Nanobody variants against a bacterial KTSC domain-containing protein

Target sequence: MQRRHTDVYVSRSERYAIGIEEVGGSFYVSFPVSNSLCDYEEFYTITAAQFAAFRANPAAALPFVNACRRHEHDDLLVYPPGSQRGIPS

Starting nanobody: EVQLVESGGGVVQPGGSLRLSCAASGFTLSDNFMYWYRQAAGIERELIAYIDFFDFPLYVDSVKGRFTISRDNSENTMYLQMNSLRAEDTGLYYCARWDLANDDKPILGKDDLHWGQGTLVTVSS

Predicted complex (target, then binder):
């Protein structure tokens, strides 16, 4: 089964995205991370209220995104980190 | 009792158009996040379109420019206008809802959504 993510907003300057997970209909925030092996994205599940607010005003997402980058919301990670978790890039 | 009833499916040639309806009862459409999904034989349902309580639509890339989601709150009905249909659009089309009262909770998977029974669209040459 292939999961697909549809970004509805991408911030090039702040390097994060907001979107909908296509199979389950859940909402997410994502950002790129890097380790010595590869670049990948971390995805965090957000509520419908957060999605609506962030879609209307993407700058409002930045404090939440930065908290995720500080590992303050690991309970919201869609994919648990592997043995070589990447550094936000 | 919450109910979603899809209709408007049928057989159409490639390049043709269909309009699907999702009639809602037991809840108010404007108090819900509403989705259209489709399911081809042998694969999982996939999102194709979504509309929020501000009537703000979203489409996946494969249907952008061809499909239009809308709703009529006076009839408590959501629509999907499908134009320029292709063979890969064949499948069972479902509408689904997420109650706005749950807007402080994450959706954890498709089983959290409330689903209709589907309407079949066949695009054949």
């Amino acid at each position: 089964m292939q999961r697909r993510h549809t970004d509805v907003y991408v911030s090039r300057s702040e390097r994060y995205a907001i979107g909908i997970e296509e199979v389950g209909g859940s909402f997410y925030v994502s950002f790129p991370v890097s380790n010595s092996l590869c670049d990948y994205e971390e995805f965090y599940t957000i509520t419908a209220a957060q999605f609506a607010a962030f879609r209307a005003n993407p700058a409002a997402a930045l404090p939440f995104v930065n908290a995720c980058r500080r590992h303050e919301h690991d309970d919201l990670l869609v994919y648990p980190p592997g043995s070589q978790r990447g550094i936000p890039s | 009792e919450v109910q979603l009833v899809e209709s408007g499916g049928g057989v159409v040639q490639p390049g043709g158009s269909l309009r699907l309806s999702c009639a809602a009862s037991g809840f108010t459409l404007s108090d819900n996040f509403m989705y259209w999904y489709r399911q081809a034989a042998g694969i999982e349902r996939e999102l194709i379109a979504y509309i929020d309580f501000f009537d703000f639509p979203l489409y996946v890339d494969s249907v952008k420019g061809r499909f239009t989601i809308s709703r009529d709150n006076s009839e408590n009905t959501m629509y999907l206008q499908m134009n320029s249909l292709r063979a890969e659009d064949t499948g069972l089309y479902y509408c689904a809802r997420w109650d706005l009262a749950n807007d402080d909770k994450p959706i954890l998977g498709k089983d959290d959504l409330h689903w209709g029974q589907g309407t079949l669209v066949t695009v054949s040459s």

The site on this KTSC domain-containing protein spans strand residues such as Val8, Ile20 and Phe27, a loop from Glu22 to Gly24, and, just past Thr47, a helix presenting Ala48, Ala49, Phe51, Ala52 and Arg55. Every structure is modelled and every effect on binding is a computed judgment of the interface, not a measurement. Substitutions are always in the nanobody, which is numbered sequentially, not by an antibody scheme. The starting nanobody, our first working design, cannot be placed confidently on the target.

Trial 1. Phe33 to Arg, in CDR1, is predicted to be deleterious. An aromatic ring gives way to a flexible, positively charged side chain, but neither version docks reliably, so no contact explains the result.

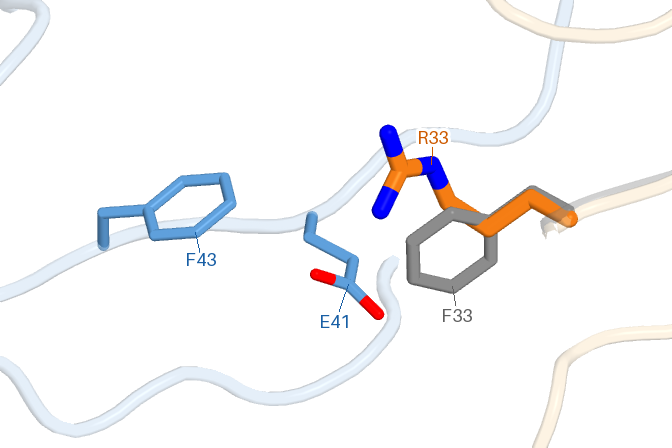
Phe33 to Arg, with the old binder overlaid on the new pose, showing the old side chain in gray, the new in orange, and target Glu41 and Phe43 in blue. In every panel, a dashed line is a polar contact in that particular model; some don't hold up in repeat predictions, and the text doesn't count them.

Trial 2. The calculation disfavors Tyr50 to Trp in CDR2. The position stays aromatic while gaining bulk and losing its hydroxyl. With both poses uncertain, we cannot tell which difference matters.

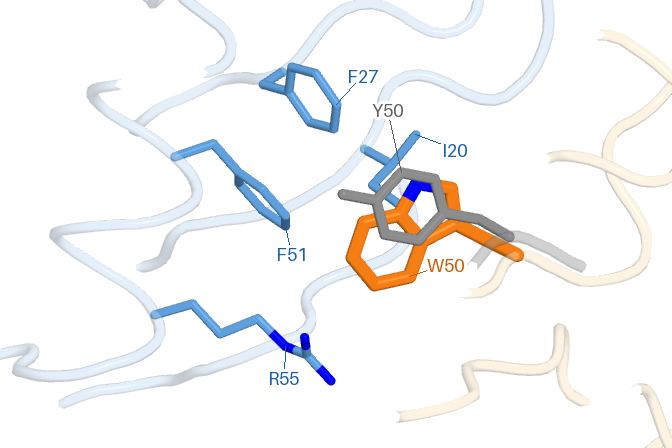
Tyr50 to Trp, with target Ile20, Phe27, Phe51 and Arg55.

Trial 3. Ile107 to Tyr, in CDR3, is expected to hurt. A branched aliphatic side chain becomes a larger, more polar ring, and there is still no dependable interface to interpret.

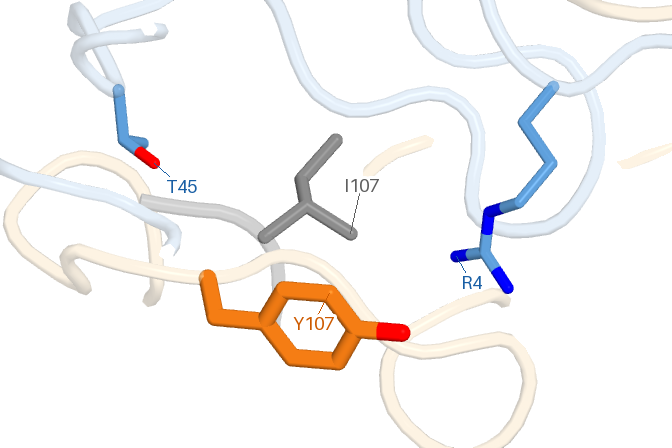
Ile107 to Tyr near target Arg4 and Thr45, with the old binder overlaid on the new pose.

Trial 4. Leu113 to His, late in CDR3, is disfavored by the calculation. Imidazole is more polar than the hydrocarbon it replaces, but the placement remains unresolved and offers no structural reason.

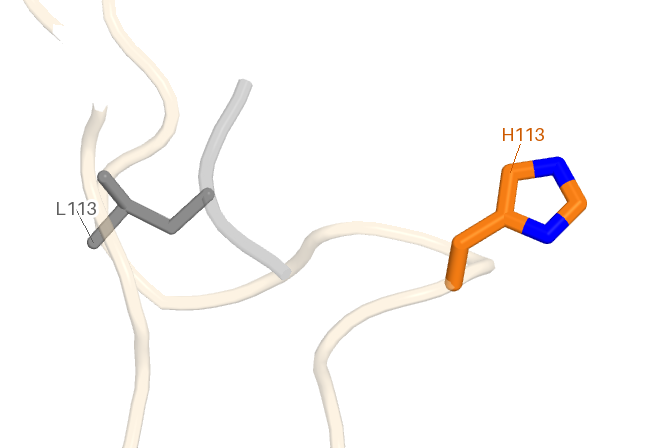
Leu113 to His, with the old binder overlaid on the new pose and no target residue close enough to draw.

Trial 5. Phe56 to Gln, in CDR2, is predicted to be neutral. This variant can be placed, though its new amide side chain only grazes target Arg55. The starting sequence remains the working design.

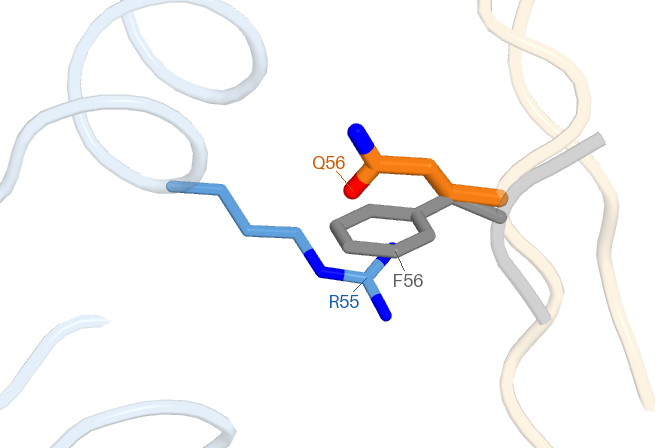
Phe56 to Gln beside target Arg55.

Trial 6. Asp103 to Ala and Ile107 to Leu, both in CDR3, are together predicted to be beneficial and are carried forward. The nanobody now has a defined pose, with the backbone of Ala103 hydrogen-bonded to target Thr47 and to the main chain of target Ala48 and Ala49. Leu107 rests against target Gly25 and Ser26. This comparison alone cannot divide the credit.

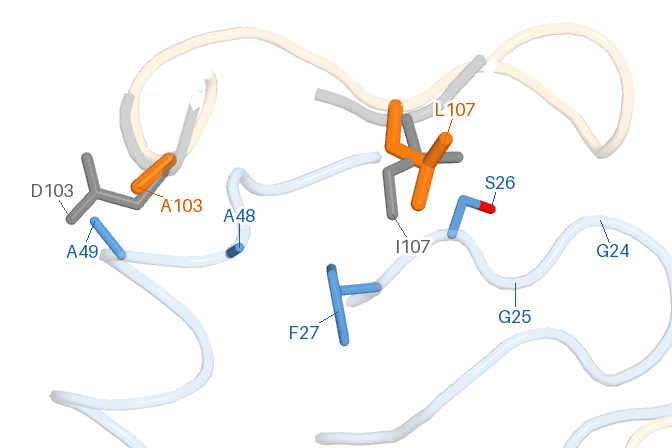
Asp103 to Ala and Ile107 to Leu, with target Gly24 through Phe27, Ala48 and Ala49.

Trial 7. Returning Leu107 to Ile is favored by the calculation and gives the new working design. Isoleucine keeps the contacts with target Gly25 and Ser26 and adds Phe27, so its branching may fit better in this background. Ala103 is now the only difference from the start, which shows that it suffices to establish the predicted pose.

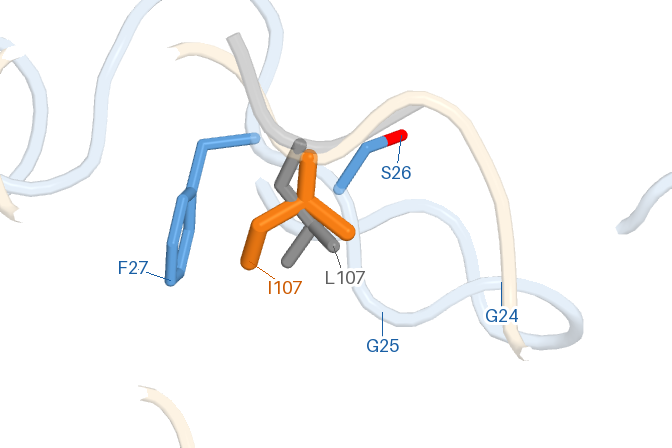
Leu107 to Ile against target Gly24, Gly25, Ser26 and Phe27.

Trial 8. Ala103 to Ser with Leu113 to Val, both in CDR3, is predicted to be strongly deleterious. The defined pose disappears. Ala103 was hydrogen-bonded at the start of the target helix, whereas Leu113 merely brushed target Gly24, so I suspect the serine, though the pair cannot prove it.

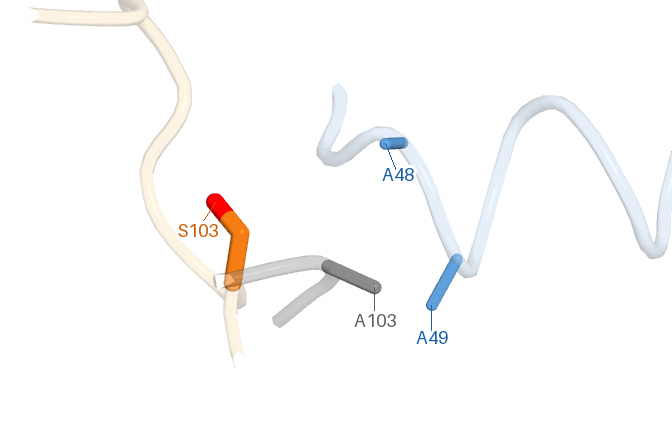
Ala103 to Ser, with target Ala48 and Ala49.

Trial 9. Ala103 to Ser alone is expected to hurt badly. The pose is lost even with Leu113 intact. Serine could in principle make the same backbone bonds to target Thr47, Ala48 and Ala49, which points to the side chain. Since aspartate also does worse than alanine, I infer that this close approach to the helix accommodates a polar group poorly.

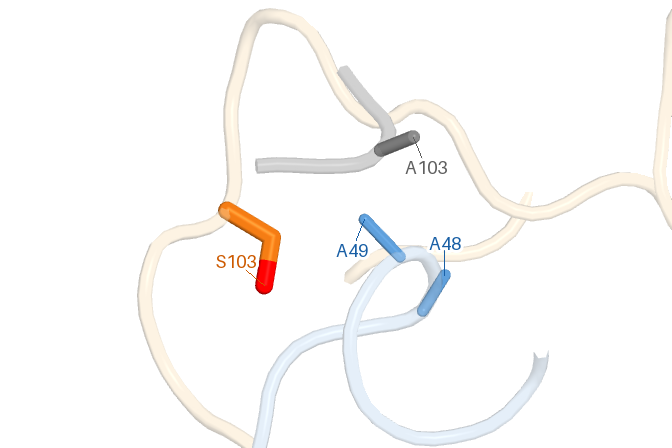
Ala103 to Ser, overlaid on the earlier pose beside target Ala48 and Ala49.

Trial 10. The calculation strongly disfavors Phe33 to Asp in CDR1 combined with Asp104 to Asn in CDR3. Phe33 lay against target Ala48, and Asp104 only skimmed target Thr47 and Ala49; the variant has no reliable placement. Putting a carboxylate against a methyl group is a plausible cost, but neither substitution is isolated.

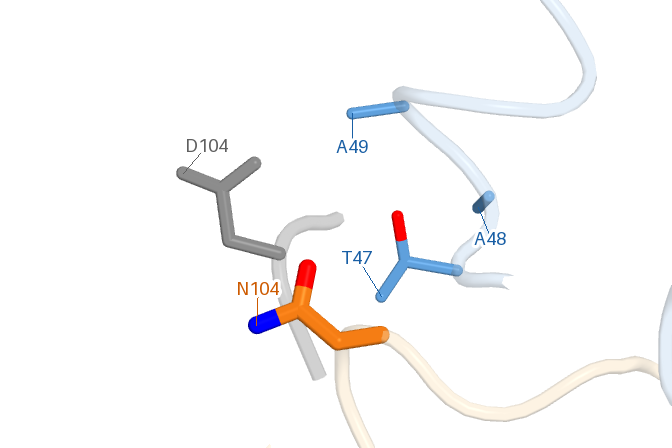
Asp104 to Asn, overlaid on the earlier pose near target Thr47, Ala48 and Ala49.

Trial 11. Leu58 to Met, in CDR2, is predicted to be highly deleterious. Leucine sat on target Val8 and Ile20, and with methionine the docking becomes uncertain. Both are hydrophobic, so this strand surface seems to prefer leucine's compact, branched shape to a longer, more flexible chain.

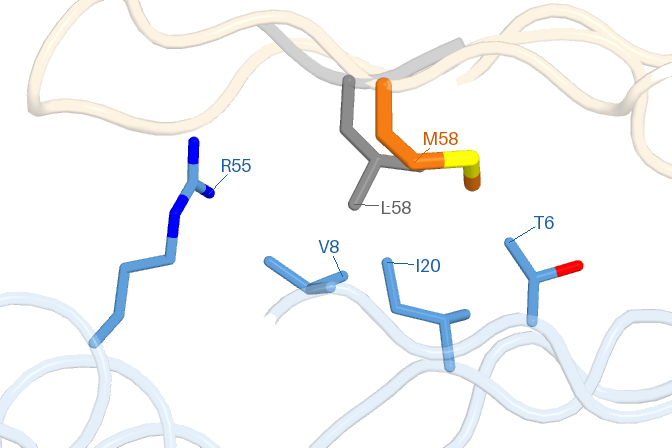
Leu58 to Met, with target Thr6, Val8, Ile20 and Arg55.

Trial 12. Phe33 to Ile, in CDR1, is expected to hurt severely. The ring that covered target Ala48 is gone, and so is the defined pose. Arginine also fared worse here, and since an aliphatic replacement does not serve either, the flat aromatic shape probably matters.

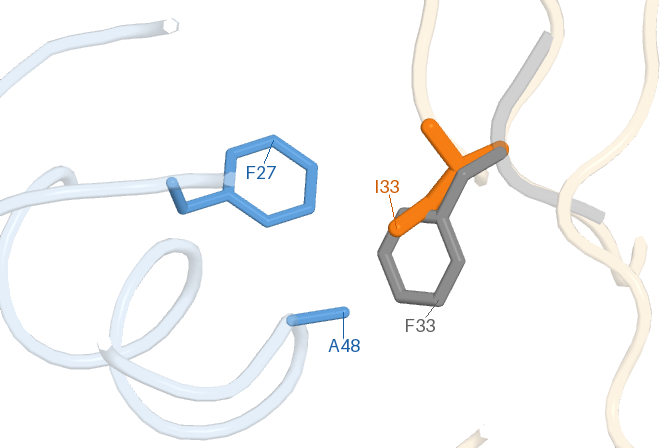
Phe33 to Ile, overlaid on the earlier pose with target Phe27 and Ala48.

Trial 13. Pro57 to Lys in CDR2 and Lys105 to Val in CDR3 are together expected to help, and both enter the working design. The backbone hydrogen bonds from nanobody residues 56 and 57 to target Arg55 are lost, and Lys57 finds no lasting partner. In exchange, Phe56 gains packing against target Val8, and Leu58 against target Thr6. Lys105 grazed target Thr47 and Ala48, while valine grazes only Thr47. Removing proline may let CDR2 settle onto the strands, but the two effects cannot be separated.

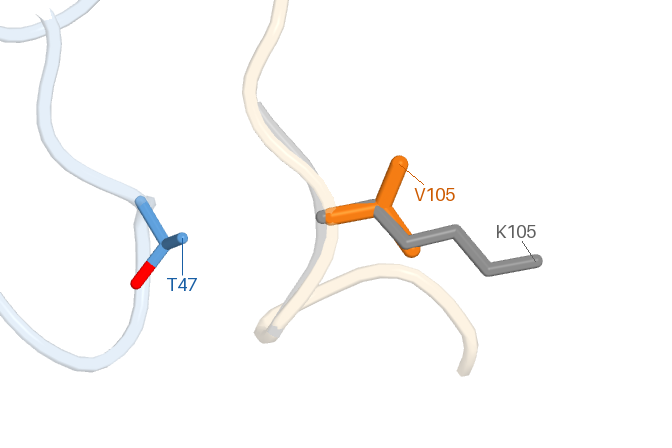
Lys105 to Val beside target Thr47.

Trial 14. Phe56 to Leu, in CDR2, is disfavored by the calculation. Leucine still meets target Arg55 but trades target Val8 for Phe51. The ring's longer reach may be useful in this pose, although glutamine was neutral in the poorly placed starting design.

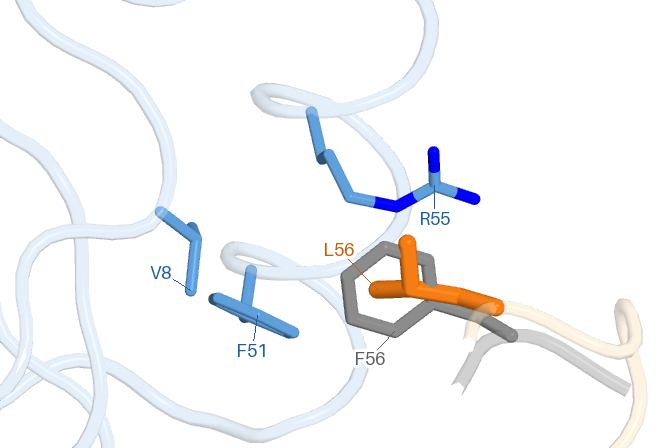
Phe56 to Leu among target Val8, Phe51 and Arg55.

Trial 15. Phe54 to Asp, in CDR2, is predicted to be beneficial and is kept. The ring leaned on target Ala52, whereas the carboxylate forms a salt bridge with target Arg55. The nanobody's neighboring Phe53 takes over the Ala52 contact, so the loop appears to gain a charge pair while keeping the helix covered.

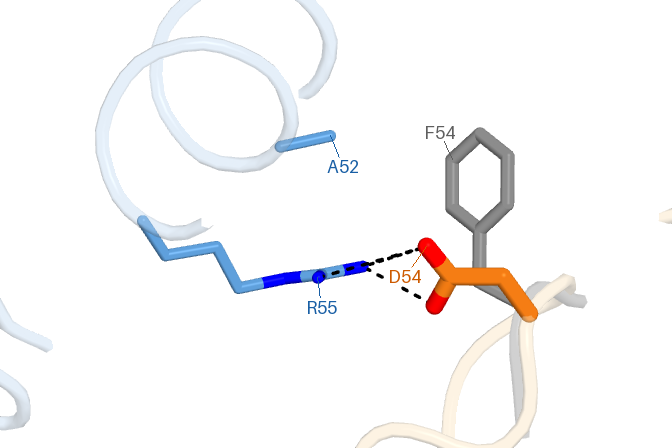
Phe54 to Asp, with target Ala52 and Arg55.

Trial 16. Ile107 to Leu, in CDR3, is predicted to be neutral in this background, and isoleucine stays. Leucine again contacts target Gly25 and Ser26 without Phe27. The same difference accompanied a preference for isoleucine in trial 7, so that contact alone does not explain both outcomes.

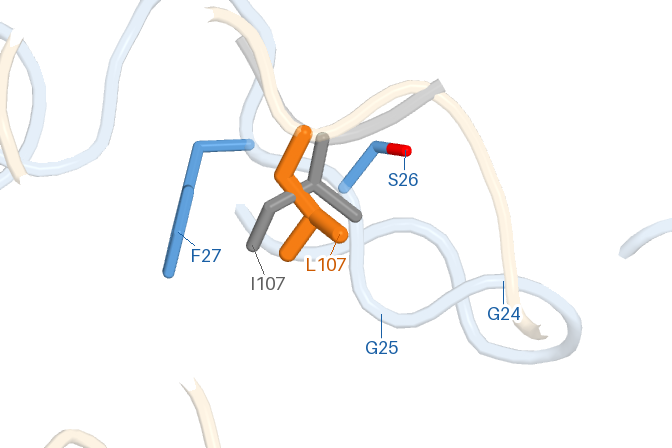
Ile107 to Leu against target Gly24, Gly25, Ser26 and Phe27.

Trial 17. Tyr35 to Ser in CDR1 with Lys110 to Leu in CDR3 is heavily disfavored by the calculation. The variant no longer docks convincingly. Tyr35 both covered target Gly25 and hydrogen-bonded to its backbone, while Lys110 had only glancing contact with target Val23 and Gly24. Serine is probably too short to replace tyrosine, though the leucine may share the blame.

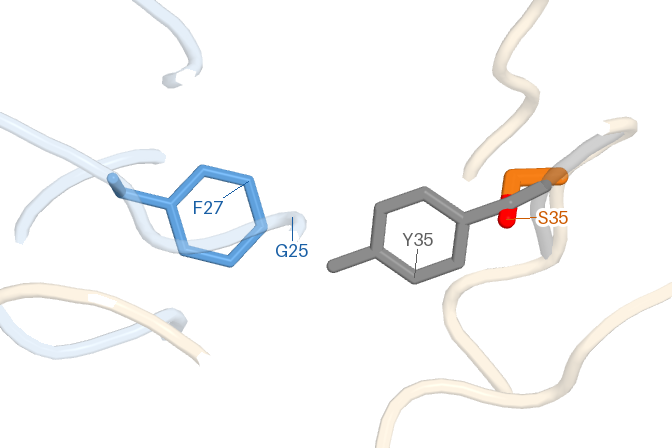
Tyr35 to Ser, overlaid on the earlier pose with target Gly25 and Phe27.

The best design overall is that of trial 15, carrying Phe54 to Asp, Pro57 to Lys, Asp103 to Ala and Lys105 to Val. The calculation favors it greatly over the start, although its predicted interface is only moderately confident.

Final sequence: EVQLVESGGGVVQPGGSLRLSCAASGFTLSDNFMYWYRQAAGIERELIAYIDFDDFKLYVDSVKGRFTISRDNSENTMYLQMNSLRAEDTGLYYCARWDLANADVPILGKDDLHWGQGTLVTVSS

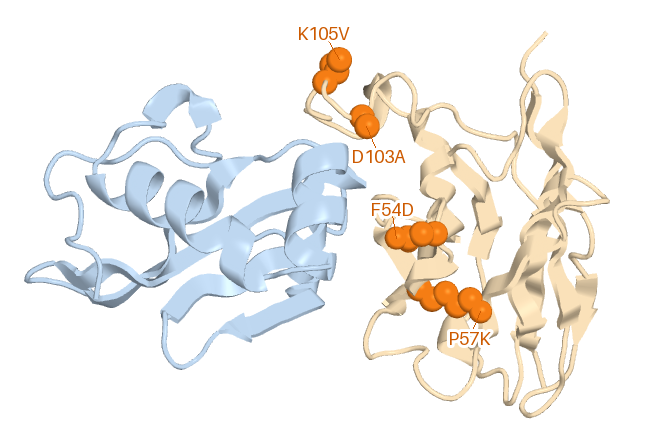
The whole final complex, with the target pale blue, the nanobody pale orange, and side chains that differ from the start as orange spheres.

At the target helix, the predictions favor a small nonpolar residue at nanobody position 103, whose backbone meets target Thr47 through Ala49, and an aromatic Phe33 over target Ala48. Farther along, they favor negative charge facing target Arg55, which pairs with nanobody Asp52 and Asp54.

On the strands, they favor hydrophobic side chains of particular shapes: nanobody Tyr50 on target Ile20 and Phe27, Phe56 reaching from the helix to target Val8, and Leu58 on target Thr6, Val8 and Ile20. Position 107 suits isoleucine, with leucine sometimes equivalent. Nanobody Tyr35 and framework Tyr37 hydrogen-bond to the backbone around the target's Glu22 loop, framework Leu47 and Val60 lie against that glutamate, and framework Glu44 pairs with target Arg3, though no trial tests these framework contacts.

The predictions argue against aspartate or serine at nanobody position 103, losing the ring at 33, larger aromatics at 50 or 107, leucine at 56, methionine at 58 and, less certainly, shortening Tyr35. On this surface, even a conservative substitution can cost the whole predicted pose.